# Tuning a nanobody against Clostridium stage III sporulation protein D

The nanobody covers a mostly helical patch of stage III sporulation protein D from Clostridium, where acidic and polar side chains lie beside exposed aromatic rings.

Target sequence: MSLCNKVQERIIEEANYIITTKHTIRATAKAFNISKSTIYLDVTSRLFSINKDLYYEVRQVLEFNKKWRYSRGGKACQIRKRGKSLND

Starting nanobody: QWQLVESGGGLVQAGGSLRLSCTASGFTVSSYSMGWYRQTAGNEREWVAAIFSRGPAVYADSVKGRFTISRDNAKNTVYLQMNSLKPEDTAVYYCAAGHSLRFIESPRRPYWGQGTPVTVSS

The predicted pose of the binder on its target:
């Protein structure tokens, strides 16, 4: 069963936000006032069937952000690095 | 019938400010992503800013820090506050409704207004 139009529209907005801002899932969740796990599900599990091109563009941003998290984990002490994770 | 009406454009000196308004009728601005685009003669429309139906705003790099998009649901109106204007900001500004951003075409043709011209003199 496919997602309803309102849910698909939400997911597309989340994707466009991430692609435009390069923000993490955590920051995106805060911006949309939606749970982190819902954003994660939307852009990793649901988005592919809605728009494949957006899925791959979002994936590139998330992988870049994950690489930054590993390279700056507990050492950089920058607020924007805490809690950022593709897997959370 | 759905309609968007832009207003607030005009002539302003560089460094000045303008506030554009986009009033909708026939639909509720909070139900859609709303955006501002601009166009100079001979060029395609360039995305400037958007505010998503769920609230966050995004901006093109060329206007970030200078322009602010906002929404007043009671007046069914979207605003573009333009500060620190530059001659490069000279264009006709269009309000649009849809879920598209600068690189995604809406499957429903976005509803555009007739545009409001902005001229920034040096």

Numbering runs sequentially along each chain, without an antibody scheme. Initially, CDR2 covers target E13, Y17 and F32, while CDR3 reaches target E9 and N16. However reasonable they look, all the structures and binding effects here are computed, not measured. Each design mutates the best nanobody so far, called the template.

## Design 1: R102I

R102, in CDR3, has no stable contact with the target. Replacing it with isoleucine is predicted to improve binding, and this becomes the template. I102 rests against target N16 and T20, and its backbone hydrogen-bonds to that asparagine. Binder S100 and the F103 backbone also gain bonds to target N16, as binder H99 does to target E13. A compact hydrophobic side chain probably helps the whole loop settle against the helix.

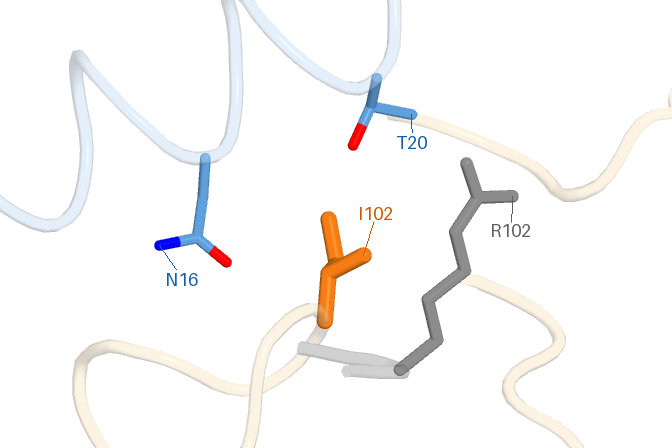
R102I, with the old side chain in gray, the new one in orange, and target N16 and T20 in blue. In every panel, a dashed line is a polar contact in that particular model; some don't hold up in repeat predictions, and the text doesn't count them.

## Design 2: F103D

F103, next along CDR3, lies against target N16 and I19, with a backbone hydrogen bond to the former. Aspartate is predicted to impair binding, so the template stays. D103 only grazes target N16 and the nanobody shifts, losing the H99 and S100 hydrogen bonds, although binder R54 gains a salt bridge to target E13. A short, charged group likely covers target I19 poorly.

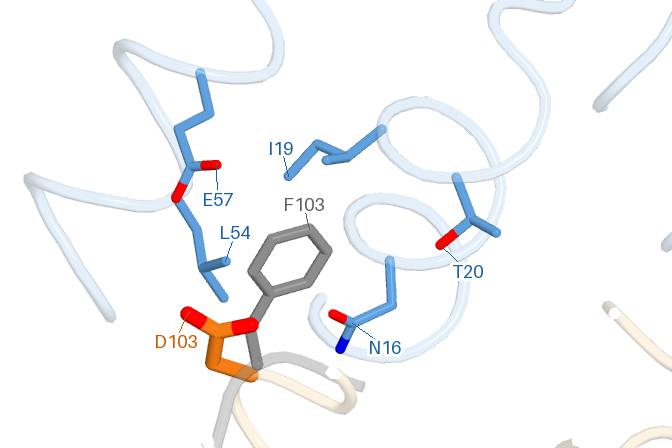
F103D with target N16, I19, T20, L54 and E57.

## Design 3: S53T

In CDR2, S53 hydrogen-bonds to target E13 through backbone and side chain. The mutation is predicted to improve binding and is carried forward. T53 makes the same bonds, so the contacts do not explain the gain. Its branched side chain may hold the hydroxyl more steadily.

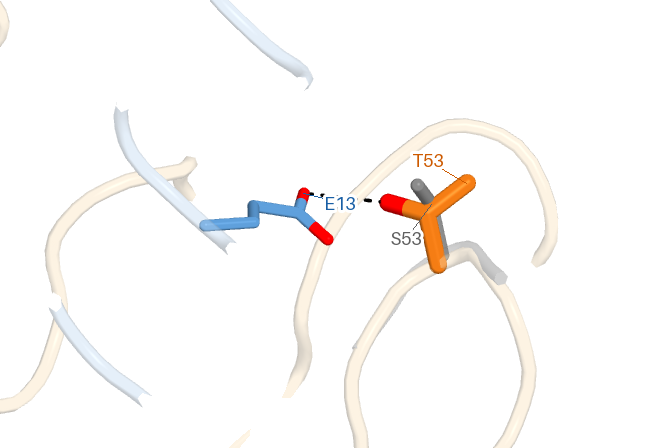
S53T beside target E13.

## Design 4: S100L

S100 of CDR3 hydrogen-bonds to target N16. Leucine here is predicted to impair binding severely and is discarded. The L100 backbone bonds to target N16, but the backbones of binder I102 and F103 no longer do, and binder H99 loses its bond to target E13. The extra bulk seems to disturb the surrounding loop.

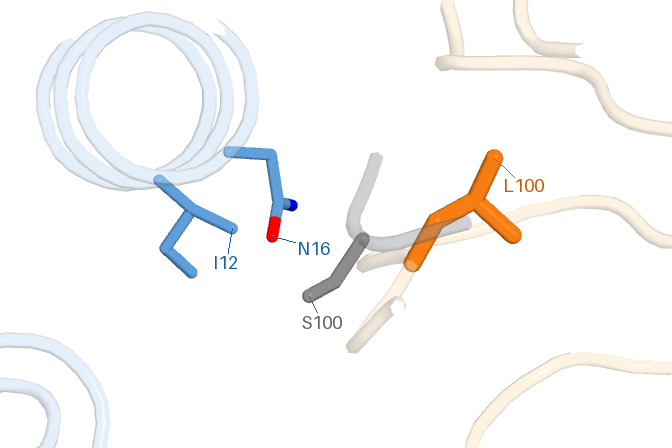
S100L with target I12 and N16.

## Design 5: I102Q

The template's I102 leans on target N16 and bonds to it through the backbone. Glutamine is predicted to impair binding greatly, so isoleucine stays. Q102 instead touches target I12 and hydrogen-bonds to target N51, while binder S100 loses its bond to target N16. The longer polar side chain may draw the loop toward less useful partners.

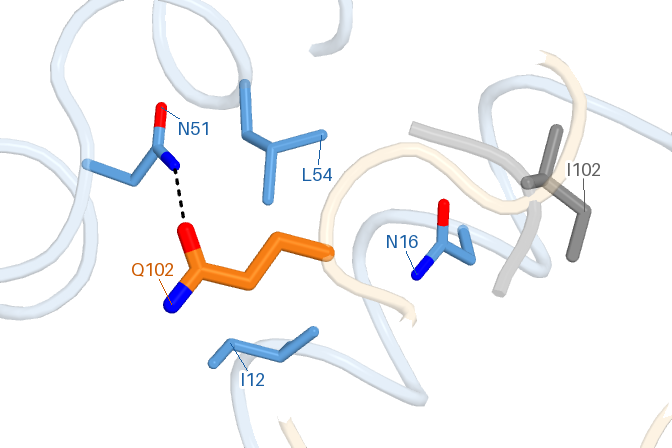
I102Q with target I12, N16, N51 and L54, the old binder overlaid on the new pose.

## Design 6: H99E/F103S

In CDR3, H99 touches target E9 and hydrogen-bonds to target E13. Binder F103, in the current template, contacts target I19, D53, L54 and E57, with its backbone bonded to target N16. Together the mutations are predicted to impair binding sharply, and neither is kept. No reliable bound arrangement emerges. Glutamate could repel the target's glutamates, and serine offers little packing, but their effects cannot be separated.

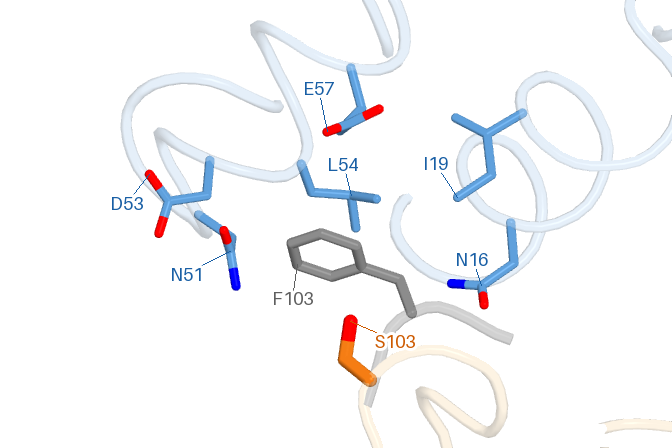
F103S overlaid on the earlier pose, with target residues including N16, I19, L54 and E57.

## Design 7: I102R/F103D

These CDR3 neighbors both hold target N16 through their backbones, and the F103 ring reaches target I19, D53, L54 and E57. The pair is predicted to impair binding heavily, leaving the template unchanged. The nanobody's placement becomes uncertain. Each substitute has already fared worse individually than the residue it replaces, so the penalties plausibly combine.

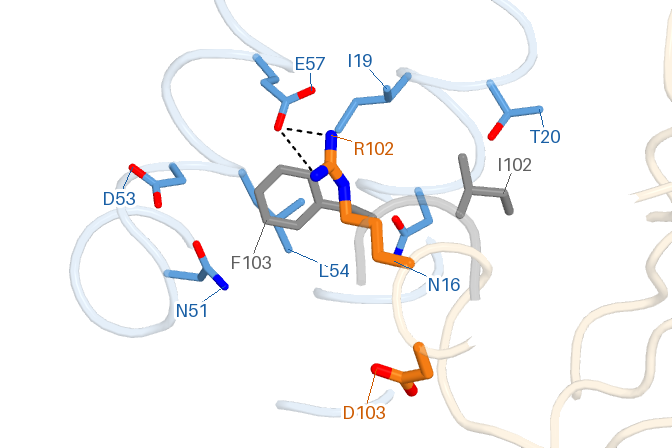
I102R/F103D with target residues including N16, I19, T20 and E57.

## Design 8: P56R

P56 in CDR2 nestles against target Y17, A31 and F32. Arginine is predicted to impair binding severely and is dropped. There is no trustworthy complex to inspect, but a long, charged residue probably suits this aromatic patch less well than a small, rigid ring.

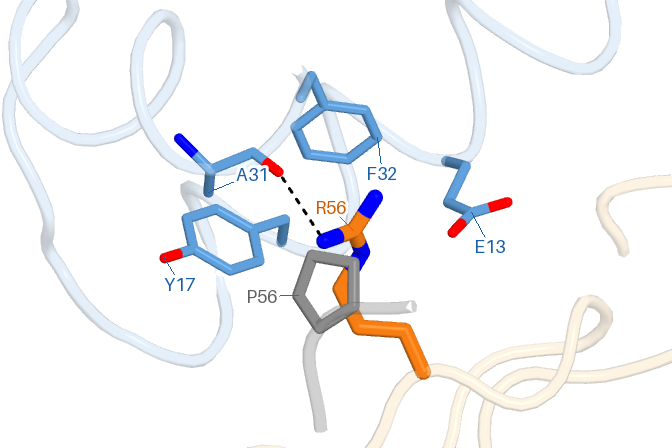
P56R with target E13, Y17, A31 and F32.

## Design 9: I102P

Back in CDR3, I102 meets target N16 with both side chain and backbone. The template is retained, as proline is predicted to impair binding. P102 only brushes target N16 and T20, and the nanobody moves, losing its F52 and R54 contacts of packing and hydrogen bonding, respectively, with target F32. Proline lacks a backbone NH and restricts the loop, which may explain why hydrophobicity alone is insufficient.

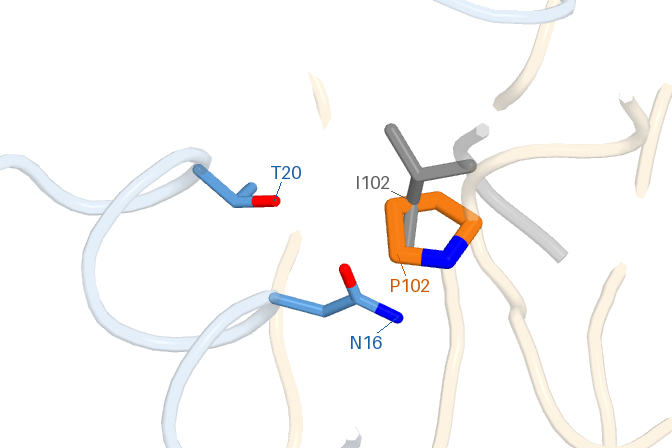
I102P with target N16 and T20, the old binder overlaid on the new pose.

## Design 10: F52Y

F52 of CDR2 sits among target E13, N16, Y17 and F32. Adding a hydroxyl is predicted to impair binding drastically, so phenylalanine remains. The variant cannot be placed with confidence. Perhaps this central site offers the hydroxyl neither room nor a partner.

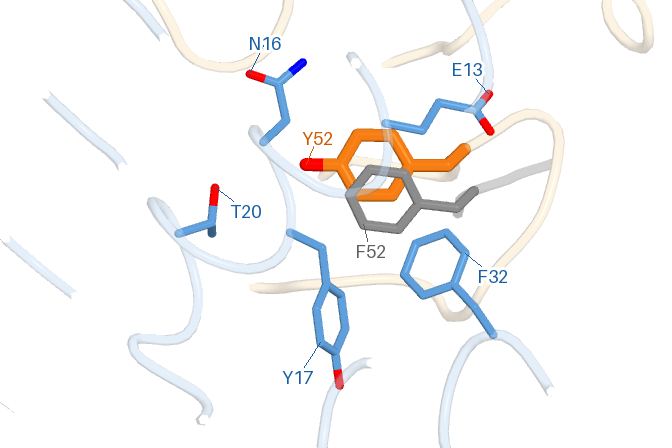
F52Y with target E13, N16, Y17, T20 and F32.

## Design 11: R54I/P56W

In CDR2, R54 lies along target F32 and I34 and hydrogen-bonds to the former's backbone, while binder P56 contacts target Y17, A31 and F32. This combination is predicted to impair binding strongly and is set aside. No dependable pose results. Losing the arginine's bond, crowding by tryptophan, or both could be responsible.

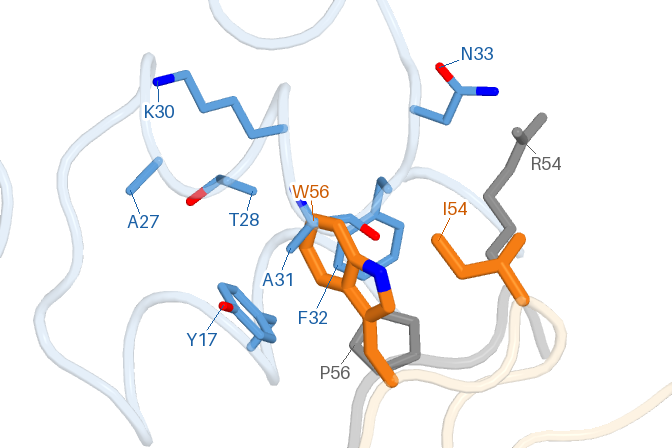
R54I/P56W overlaid on the earlier pose, with target residues including Y17, A31 and F32.

## Design 12: T53H

T53 ties CDR2 to target E13 through its hydroxyl and backbone. Histidine is predicted to impair binding greatly and is not adopted. The binding geometry is unresolved, though a ring likely cannot reproduce the short reach of serine or threonine.

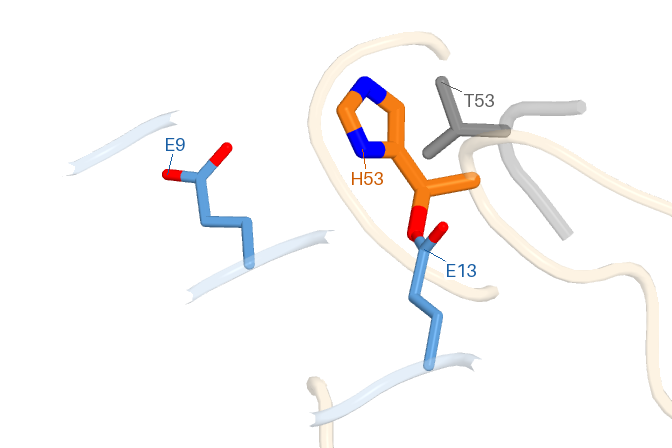
T53H with target E9 and E13.

## Design 13: T53R

The same threonine, bonded to target E13, now becomes arginine. This too is predicted to impair binding severely, and T53 stays. Again no convincing pose appears. Arginine complements glutamate in charge, so size and geometry apparently matter more here.

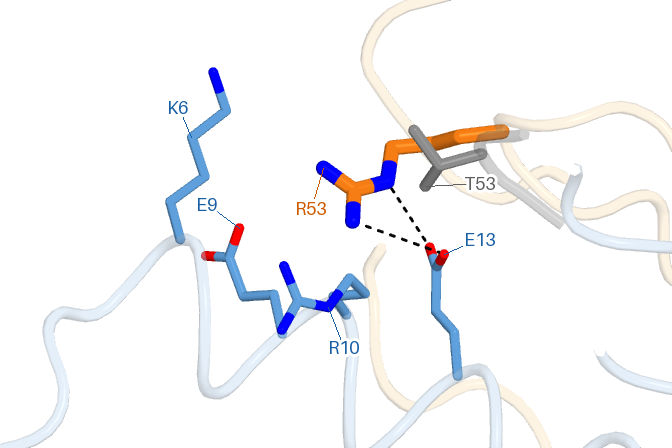
T53R with target K6, E9, R10 and E13.

## Design 14: L101I/F103R

In CDR3, L101 only skims target N16. Binder F103 bonds to that residue through its backbone and covers target I19, D53, L54 and E57. The double mutation is predicted to improve binding and becomes the template.

R103 keeps the backbone bond, lies against target I19 and L54, and forms a salt bridge with target E57. Binder I101 remains peripheral, V58 gains contact with target T21, and binder I102 stops packing against target N16. Arginine plausibly supplies both a nonpolar stem and a complementary charge, which aspartate does not, but neither mutation is tested alone, so the credit belongs to the pair.

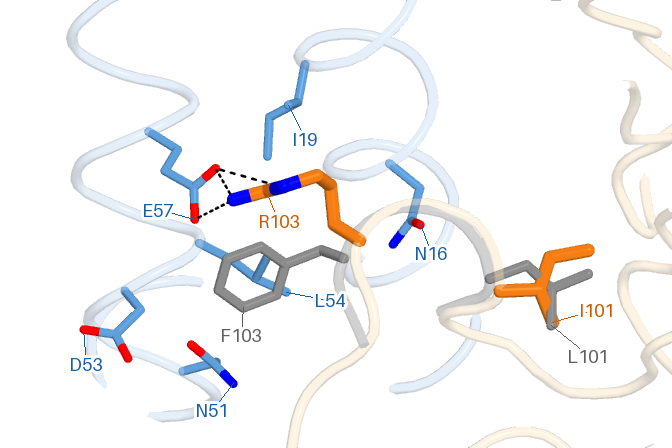
L101I/F103R with target residues including N16, I19, L54 and E57.

## Design 15: S100L

In the new template, S100 makes only glancing contact with target I12 and N16. Once more, leucine is predicted to impair binding severely and is rejected. Its backbone bonds to target N16, but the nanobody shifts. Binder S33 gains bonds to target E9, while binder H99 and R103 lose theirs to target E13 and N16, respectively. Serine may matter chiefly because it is small.

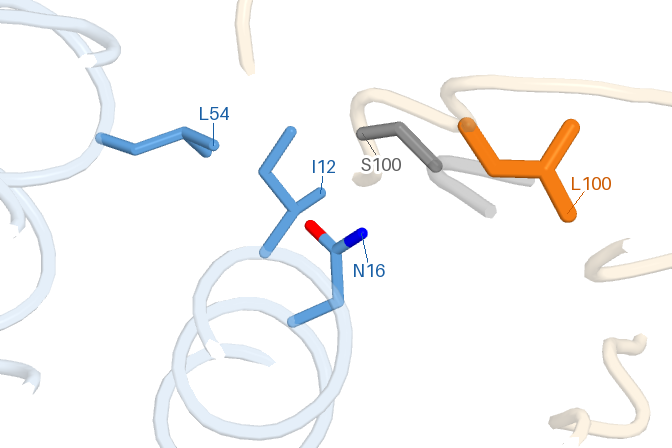
S100L with target I12, N16 and L54.

## Design 16: S33I

S33, in CDR1, hydrogen-bonds to target E13. Swapping in isoleucine is predicted to impair binding greatly, so serine is kept. I33 presses against target E13 and N16 in a shifted pose. Binder H99 loses its contacts with target E9 and E13, and binder R103 its backbone bond to target N16. Covering a carboxylate with hydrocarbon while removing its partner is probably costly.

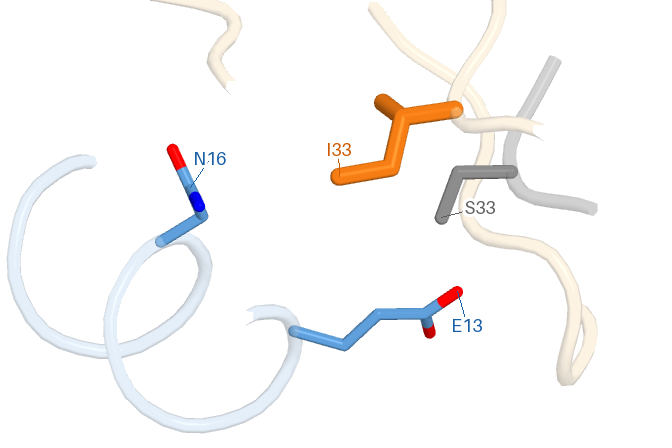
S33I with target E13 and N16.

## What this target wants

The best nanobody is design 14, carrying S53T/L101I/R102I/F103R. Together these mutations are predicted to improve binding greatly over the start, with a confidently modelled interface.

Final nanobody: QWQLVESGGGLVQAGGSLRLSCTASGFTVSSYSMGWYRQTAGNEREWVAAIFTRGPAVYADSVKGRFTISRDNAKNTVYLQMNSLKPEDTAVYYCAAGHSIIRIESPRRPYWGQGTPVTVSS

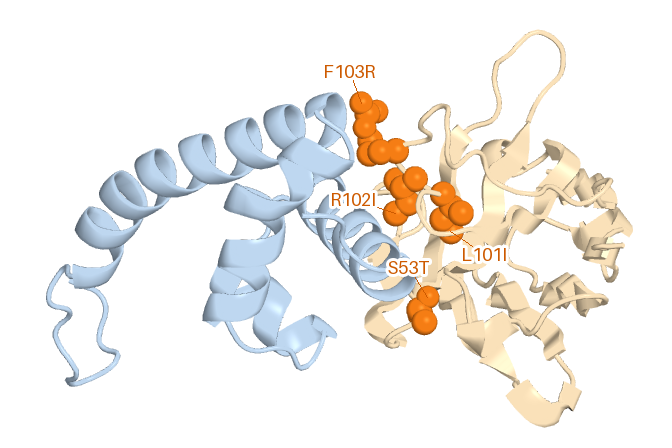
The final complex, with the target in pale blue, the binder in pale orange, and side chains changed from the start as orange spheres.

The predictions favor a binder that satisfies target E13 and N16. Binder S33, T53 and H99 hydrogen-bond to the glutamate, while the backbone at positions 102 and 103 holds the asparagine. Nearby, binder F52, R54, P56 and V58 cover the patch around target Y17 and F32. Binder W47, E105 and R108 also make contact but are untested.

The favored side chains are small hydroxyl-bearing ones at 33, 53 and 100, phenylalanine at 52, proline at 56 and isoleucine at 102. Arginine at 103, introduced alongside I101, suits the mixed nonpolar and acidic surface of target I19, L54 and E57. The predictions argue against added bulk at 33, 52, 53, 56 and 100, long polar residues or proline at 102, and aspartate at 103. New contacts seem a poor trade when they cost the hydrogen bonds around target E13 and N16.